# Refining a minibinder against an alphaproteobacterial protein

The target is a protein from Alphaproteobacteria annotated as "RNA signal recognition particle", and the sequence used here may be a single domain. The binder is a helical minibinder of 71 residues.

Target sequence: MPYFDFFLAPVADARRADYETFVATMQDQFIGYGATEVVDCWGDDVPEGKLTSLPLAVKLAEGETVAAGYVVWPSKAARDAGWAKMMSEENPGDMPFDGKRMIFGGFSEIKRTSA

Starting binder sequence: SKNKKEVEKLLKEEEELRKYLIKKYGADEAYNRFAFQMGRPLFSYLKEKKGKYDEFDIKMLKNLIKMLRKL

The site centers on a target helix that runs from charged Lys76, Arg79 and Asp80 through nonpolar Trp83, Ala84 and Met87 to Ser88, followed by an acidic loop. The target's Lys100, Met102 and Phe104 form an adjoining patch. The binder meets this surface mainly with its third and fourth helices.

Each mutant is built from the best design so far, called the working design, and compared with it. All structures and binding effects here are computed, and only experiments could confirm them.

## Leucine 42 to tyrosine, serine 44 to tyrosine, asparagine 63 to serine

When these substitutions are modeled, the complex is destabilized. In the working design, Leu42 rests on the target's Trp83, Ala84 and Met87, Ser44 hydrogen-bonds to its Lys76 and Asp80, and Asn63 bonds to its Met87 backbone. The mutant cannot be placed reliably, so crowding by the tyrosines and the shorter reach of serine are only possible causes.

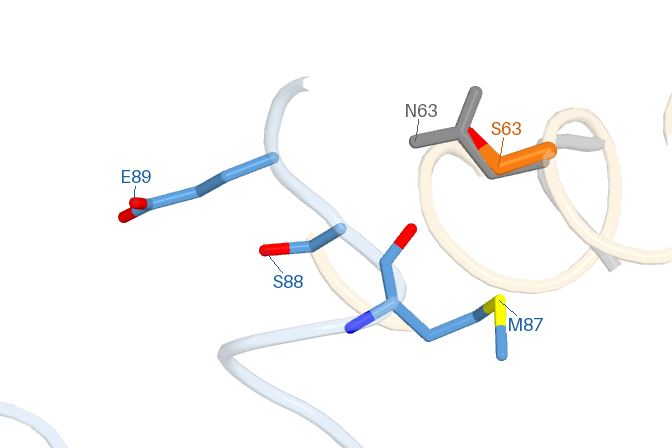
Asparagine 63 to serine, overlaid on the working design's pose, with the old side chain gray, the new one orange, and target Met87, Ser88 and Glu89 blue. Throughout, dashed lines are the polar contacts of just the one model drawn; some don't hold up in repeat predictions, and the text doesn't count them.

## Methionine 38 to tryptophan, proline 41 to asparagine, asparagine 63 to tyrosine

Predicted binding deteriorates versus the working design. The binder's Met38 and Pro41 both start against target Trp83, and their replacements have no dependable position. A rigid tryptophan may fit poorly where flexible methionine adapts to the target's ring.

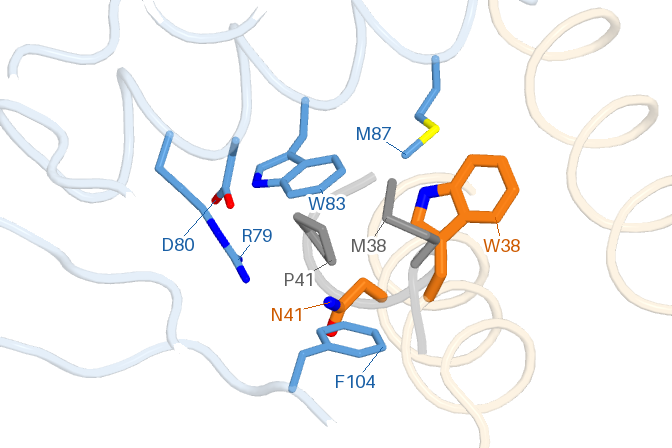
Methionine 38 to tryptophan and proline 41 to asparagine, with target Asp80, Trp83 and Phe104.

## Leucine 42 to alanine, serine 44 to asparagine

Modeled with the target, this mutant seems no different as a binder. Ala42 only grazes target Met87, Asn44 touches target Asp80 without serine's hydrogen bonds, and binder Lys59 lets go of target Ser88. The contacts do not explain why these losses are tolerated. The working design stays as it is.

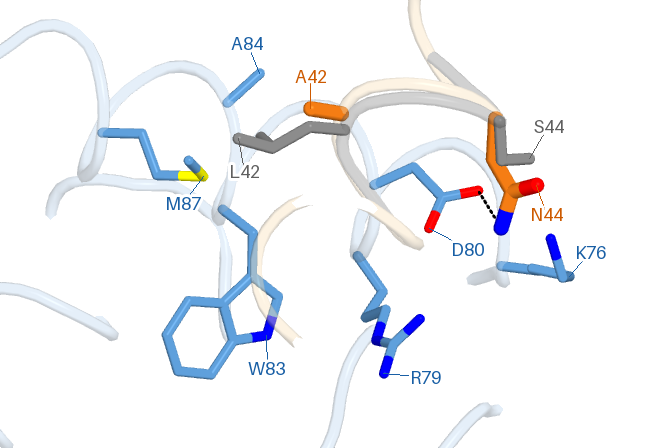
Serine 44 to asparagine and leucine 42 to alanine, with target Lys76, Asp80, Trp83 and Met87.

## Leucine 42 to aspartate, methionine 60 to tyrosine, leucine 64 to histidine

This mutant is predicted to bind more weakly than the working design. The binder's Leu42 and Met60 normally cover target Ala84 and Met87, with Leu64 at the fringe. No clear arrangement emerges for the mutant, but burying a charged aspartate against nonpolar groups is a plausible cost.

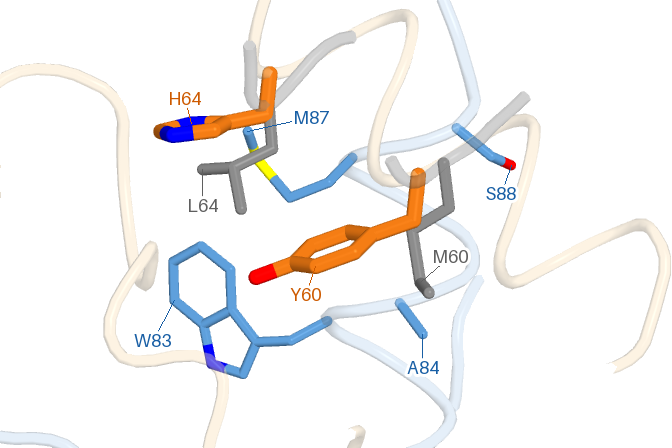
Methionine 60 to tyrosine and leucine 64 to histidine, with target Trp83, Ala84, Met87 and Ser88.

## Serine 44 to threonine, tyrosine 45 to phenylalanine, asparagine 63 to glutamate

Predicted affinity goes down. Binder Tyr45 originally lies across target Asp80, Ala81 and Ala84, and the mutant's contacts are uncertain. The first two substitutions are conservative, whereas glutamate cannot donate asparagine's hydrogen bond and brings negative charge toward the target's acidic loop. That makes position 63 a suspect, though it is not tested alone.

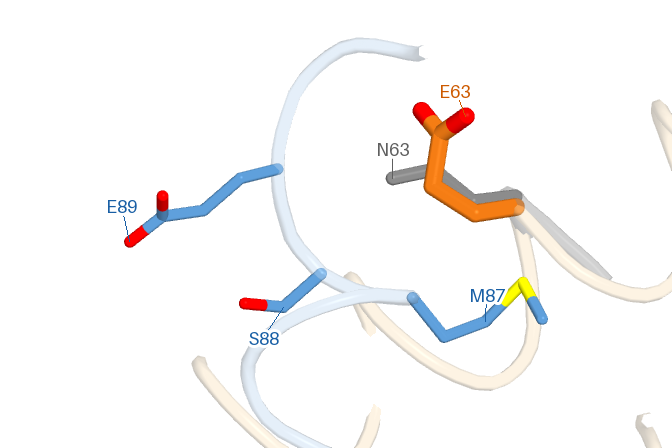
Asparagine 63 to glutamate, overlaid on the working design's pose, with target Met87, Ser88 and Glu89.

## Proline 41 to glutamine, methionine 67 to isoleucine

Once these substitutions are made, the binder is expected to grip the target more loosely. Beforehand, Pro41 sits against the target's Arg79, Asp80 and Trp83, and Met67 reaches its Met87. The new geometry is unresolved; glutamine may need too much room, or branched isoleucine may lack methionine's reach.

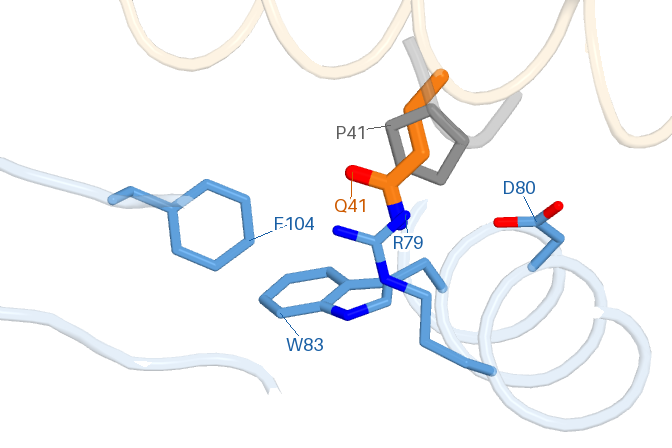
Proline 41 to glutamine, with target Arg79, Asp80, Trp83 and Phe104.

## Phenylalanine 56 to valine, leucine 64 to tryptophan

When this pair is modeled, the complex is about as stable as before. Val56 gives up phenylalanine's contacts with target Ala84, Lys85 and Ser88, while Trp64 settles onto target Met87. The binder shifts, bringing Asn63 against target Ser88 but drawing Leu42 off target Trp83 and Met87. Gains and losses may cancel, and neither substitution is kept.

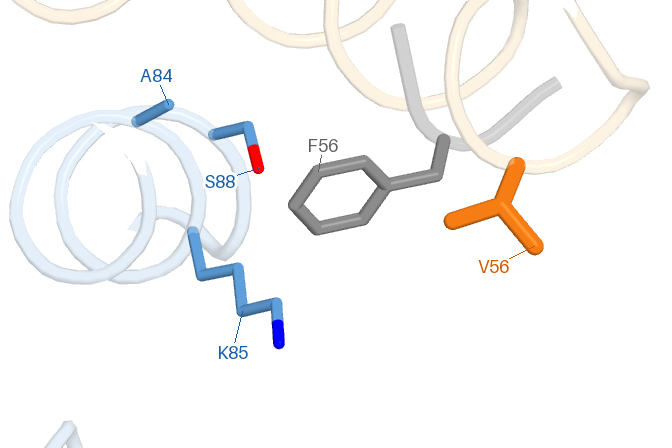
Phenylalanine 56 to valine, with target Ala84, Lys85 and Ser88.

## Lysine 59 to arginine, asparagine 63 to phenylalanine

Computed binding falls off relative to the working design. Lys59 and Asn63 originally hydrogen-bond to the target backbone at Ser88 and Met87, respectively. Phenylalanine's side chain cannot form such a bond, which may matter, although the mutant's placement is too uncertain to tell.

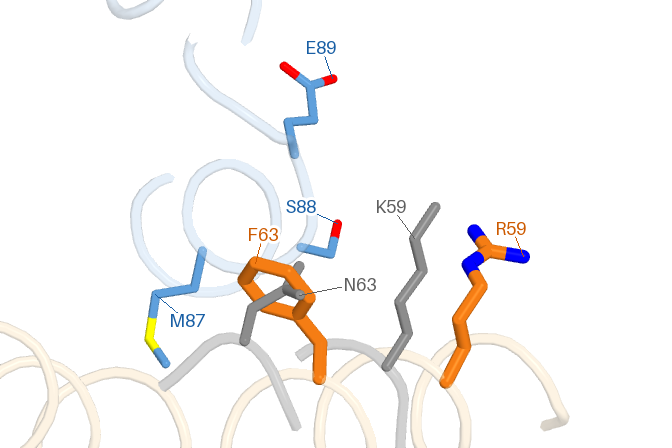
Asparagine 63 to phenylalanine and lysine 59 to arginine, with target Met87, Ser88 and Glu89.

## Glutamine 37 to phenylalanine, methionine 60 to glutamate

In the modeled complex, this mutant appears to be a weaker binder. Gln37 starts against target Phe104, and Met60 against target Ala84, Met87 and Ser88. With no trustworthy pose, there is no evidence that the new ring stacks on Phe104, and glutamate probably suits methionine's largely nonpolar surroundings poorly.

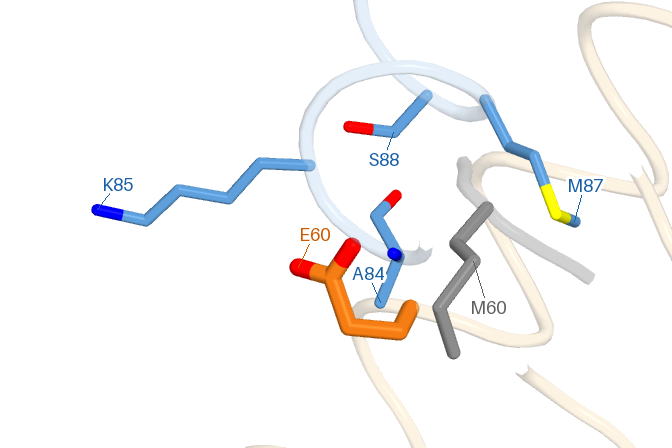
Methionine 60 to glutamate, with target Ala84, Lys85, Met87 and Ser88.

## Glutamate 29 to tryptophan, proline 41 to histidine

This binder is computed to bind less strongly than the working design. There, Glu29 has no lasting target contact, while Pro41 lies directly on the target helix. Histidine could be too bulky for that spot, but the mutant's pose is unclear and either substitution could be responsible.

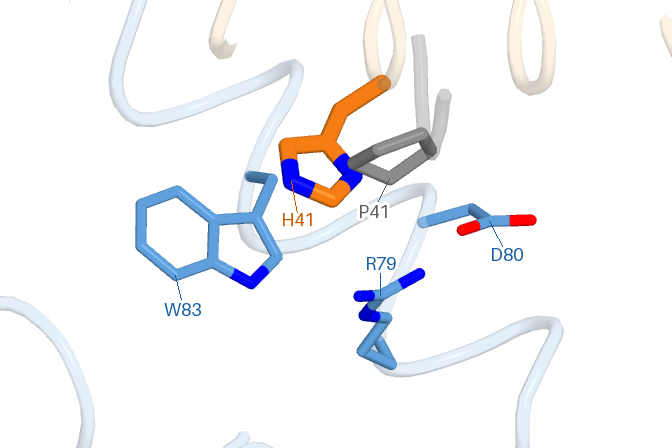
Proline 41 to histidine, with target Arg79, Asp80 and Trp83.

## Phenylalanine 34 to methionine, proline 41 to alanine

Predicted affinity stays about the same. Binder Phe34 normally leans on target Met102 and Phe104. Methionine preserves its nonpolar character and alanine keeps position 41 small, which may explain the tolerance, though this mutant also lacks a reliable pose. It is not carried forward.

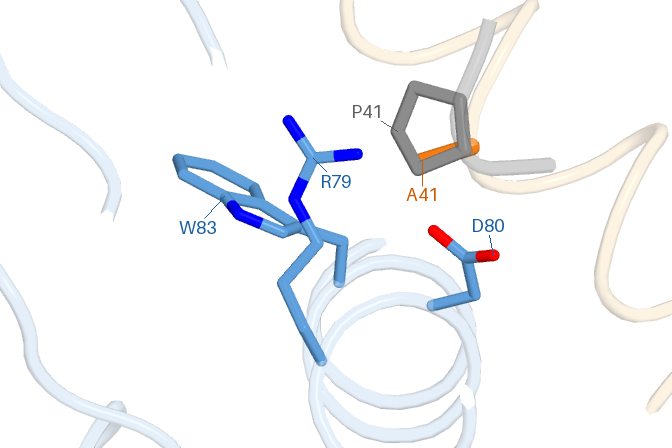
Proline 41 to alanine, with target Arg79, Asp80 and Trp83.

## Glutamine 37 to isoleucine, lysine 59 to histidine

With these substitutions in place, the predicted grip loosens. The binder's Gln37 and Lys59 use flexible side chains to reach target Phe104 and Ser88, respectively. Shorter, stiffer replacements may miss those partners, but the new contacts cannot be established.

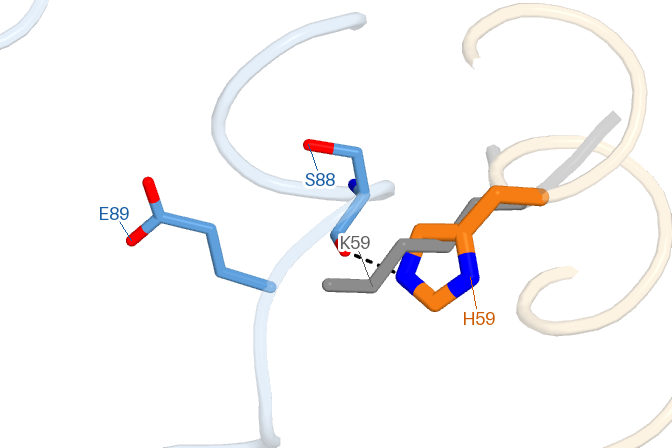
Lysine 59 to histidine, with target Ser88 and Glu89.

## Proline 41 to glycine, phenylalanine 56 to isoleucine, asparagine 63 to glutamine

Modeling these substitutions gives a less stable complex. No well-defined pose shows why. Glycine removes the ring that meets target Trp83 and may loosen the binder's helix, while glutamine may be too long to reproduce Asn63's bond to the target backbone.

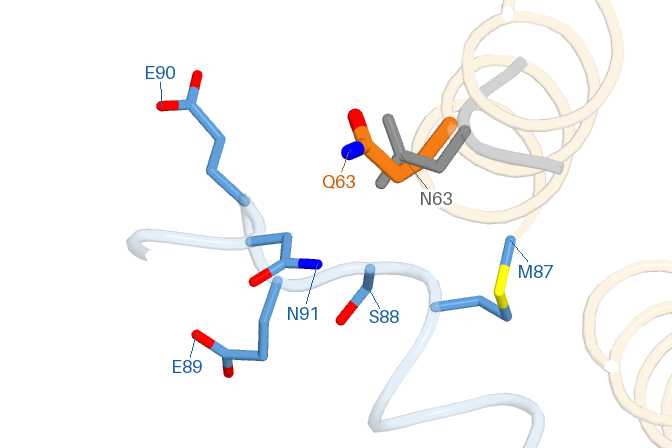
Asparagine 63 to glutamine, with target Met87, Ser88, Glu89 and Glu90.

## Arginine 40 to phenylalanine, leucine 42 to proline

Binding is predicted to worsen versus the working design. Arg40 has no persistent target partner, but Leu42 faces the site's nonpolar center. A second proline directly after Pro41 could distort the binder's third helix, an inference the uncertain structure cannot confirm.

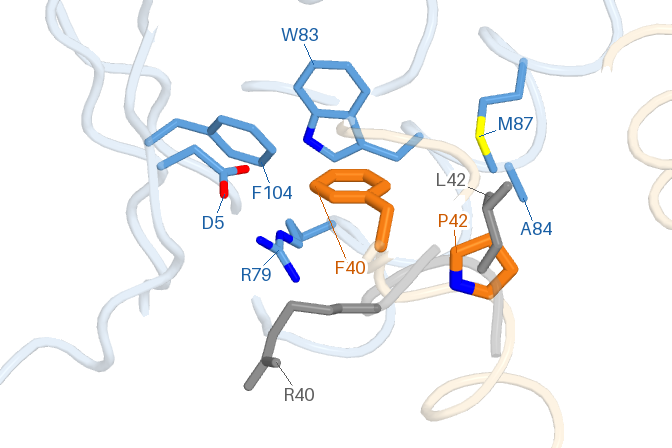
Leucine 42 to proline and arginine 40 to phenylalanine, with target Arg79, Trp83, Ala84 and Met87.

## Arginine 40 to lysine, serine 44 to arginine

Modeled with the target, this mutant appears to be a stronger binder. Arg44 trades serine's hydrogen bonds for a salt bridge with target Asp80, despite lying near the target's positive Lys76 and Arg79. Position 40 still makes no steady contact. Elsewhere, Asn63 gains a hydrogen bond to the backbone of target Glu89, and Pro41 lifts off the target helix. The new polar interactions plausibly outweigh the losses, and both substitutions enter the working design.

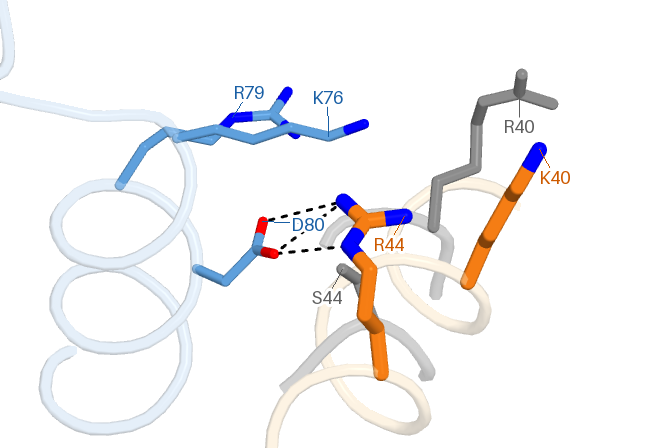
Serine 44 to arginine and arginine 40 to lysine, with target Lys76, Arg79 and Asp80.

## Glutamate 8 to lysine, glycine 39 to arginine, phenylalanine 56 to lysine

This mutant is predicted to bind far more strongly than the working design. Direct contacts do not explain the gain. Positions 8 and 39 have no steady target partner before or after, Lys56 only brushes target Ser88 and Glu89 where Phe56 rested on Ser88, and Leu64 loses contact with target Met87.

All three substitutions make the binder more positive, which may attract this overall acidic target, and replacing glycine may also steady the third helix. All three are carried forward, with their separate contributions unknown.

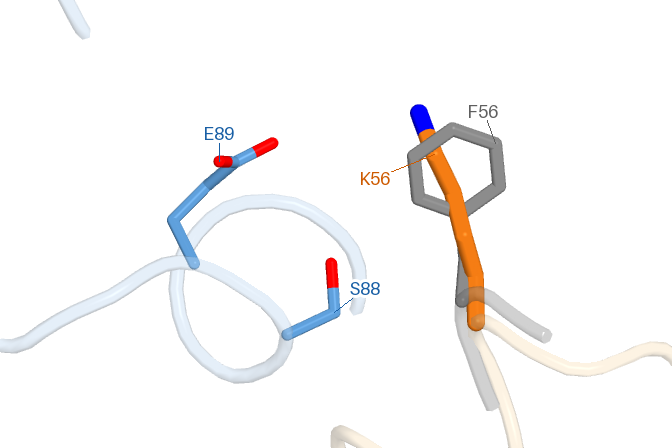
Phenylalanine 56 to lysine, with target Ser88 and Glu89.

## Arginine 33 to asparagine, leucine 71 to phenylalanine

Once this pair is introduced, the binder is expected to grip more tightly than the working design. Arg33 sits near the target's like-charged Lys100, whereas neutral Asn33 makes no lasting contact, so relief of repulsion is a reasonable explanation. Position 71 stays off the interface, though an indirect effect is possible, and Leu64 regains its contact with target Met87. Both substitutions are kept.

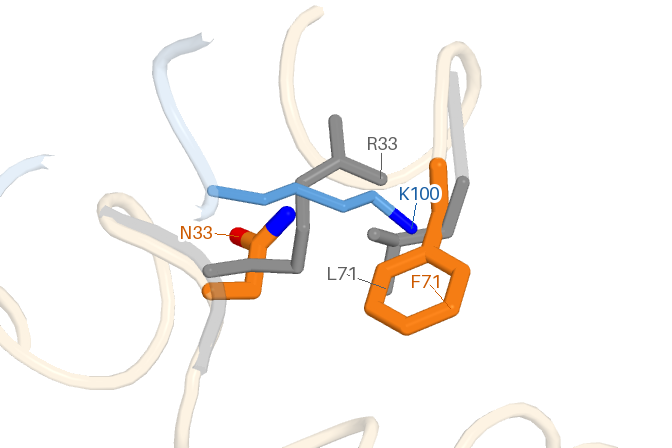
Arginine 33 to asparagine and leucine 71 to phenylalanine, with target Lys100.

## The resulting design and what the target wants

The best design overall carries Lys8, Asn33, Arg39, Lys40, Arg44, Lys56 and Phe71. It is predicted to bind far better than the starting binder, with a confidently modeled interface.

Final binder sequence: SKNKKEVKKLLKEEEELRKYLIKKYGADEAYNNFAFQMRKPLFRYLKEKKGKYDEKDIKMLKNLIKMLRKF

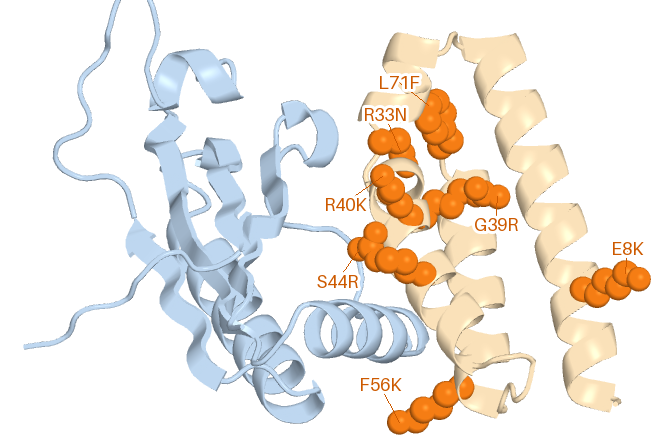
The whole final complex, with the target pale blue, the binder pale orange, and side chains that differ from the start as orange spheres.

The predictions favor a nonpolar binder face over the target's Trp83, Ala84, Met87 and Phe104. Phe34, Met38, Leu42, Met60, Leu64 and Met67 supply it, flanked by Gln37, Tyr45 and Lys59. Some nonpolar exchanges appear tolerated, including methionine at 34, alanine at 42 and tryptophan at 64.

Around that face, they favor matched polar groups. Binder Arg44 pairs with target Asp80, and Asn63 hydrogen-bonds to the target backbone at Met87 and Glu89. Target Lys100 forms a salt bridge with binder Glu29 and a backbone hydrogen bond with binder Asn32, and it seems to prefer a neutral neighbor at binder position 33. Added positive charge at binder positions 8, 39 and 56 accompanies the largest predicted gain, so residues outside the close contacts deserve attention too.

The predictions argue against acidic residues at binder positions 42 and 60, proline at 42, glycine or larger polar residues at 41, and replacing Gln37, Lys59 or especially Asn63. Because every mutant combines substitutions, these are trends rather than isolated effects. Together they favor keeping the nonpolar center and Asn63 while tuning the charge around them.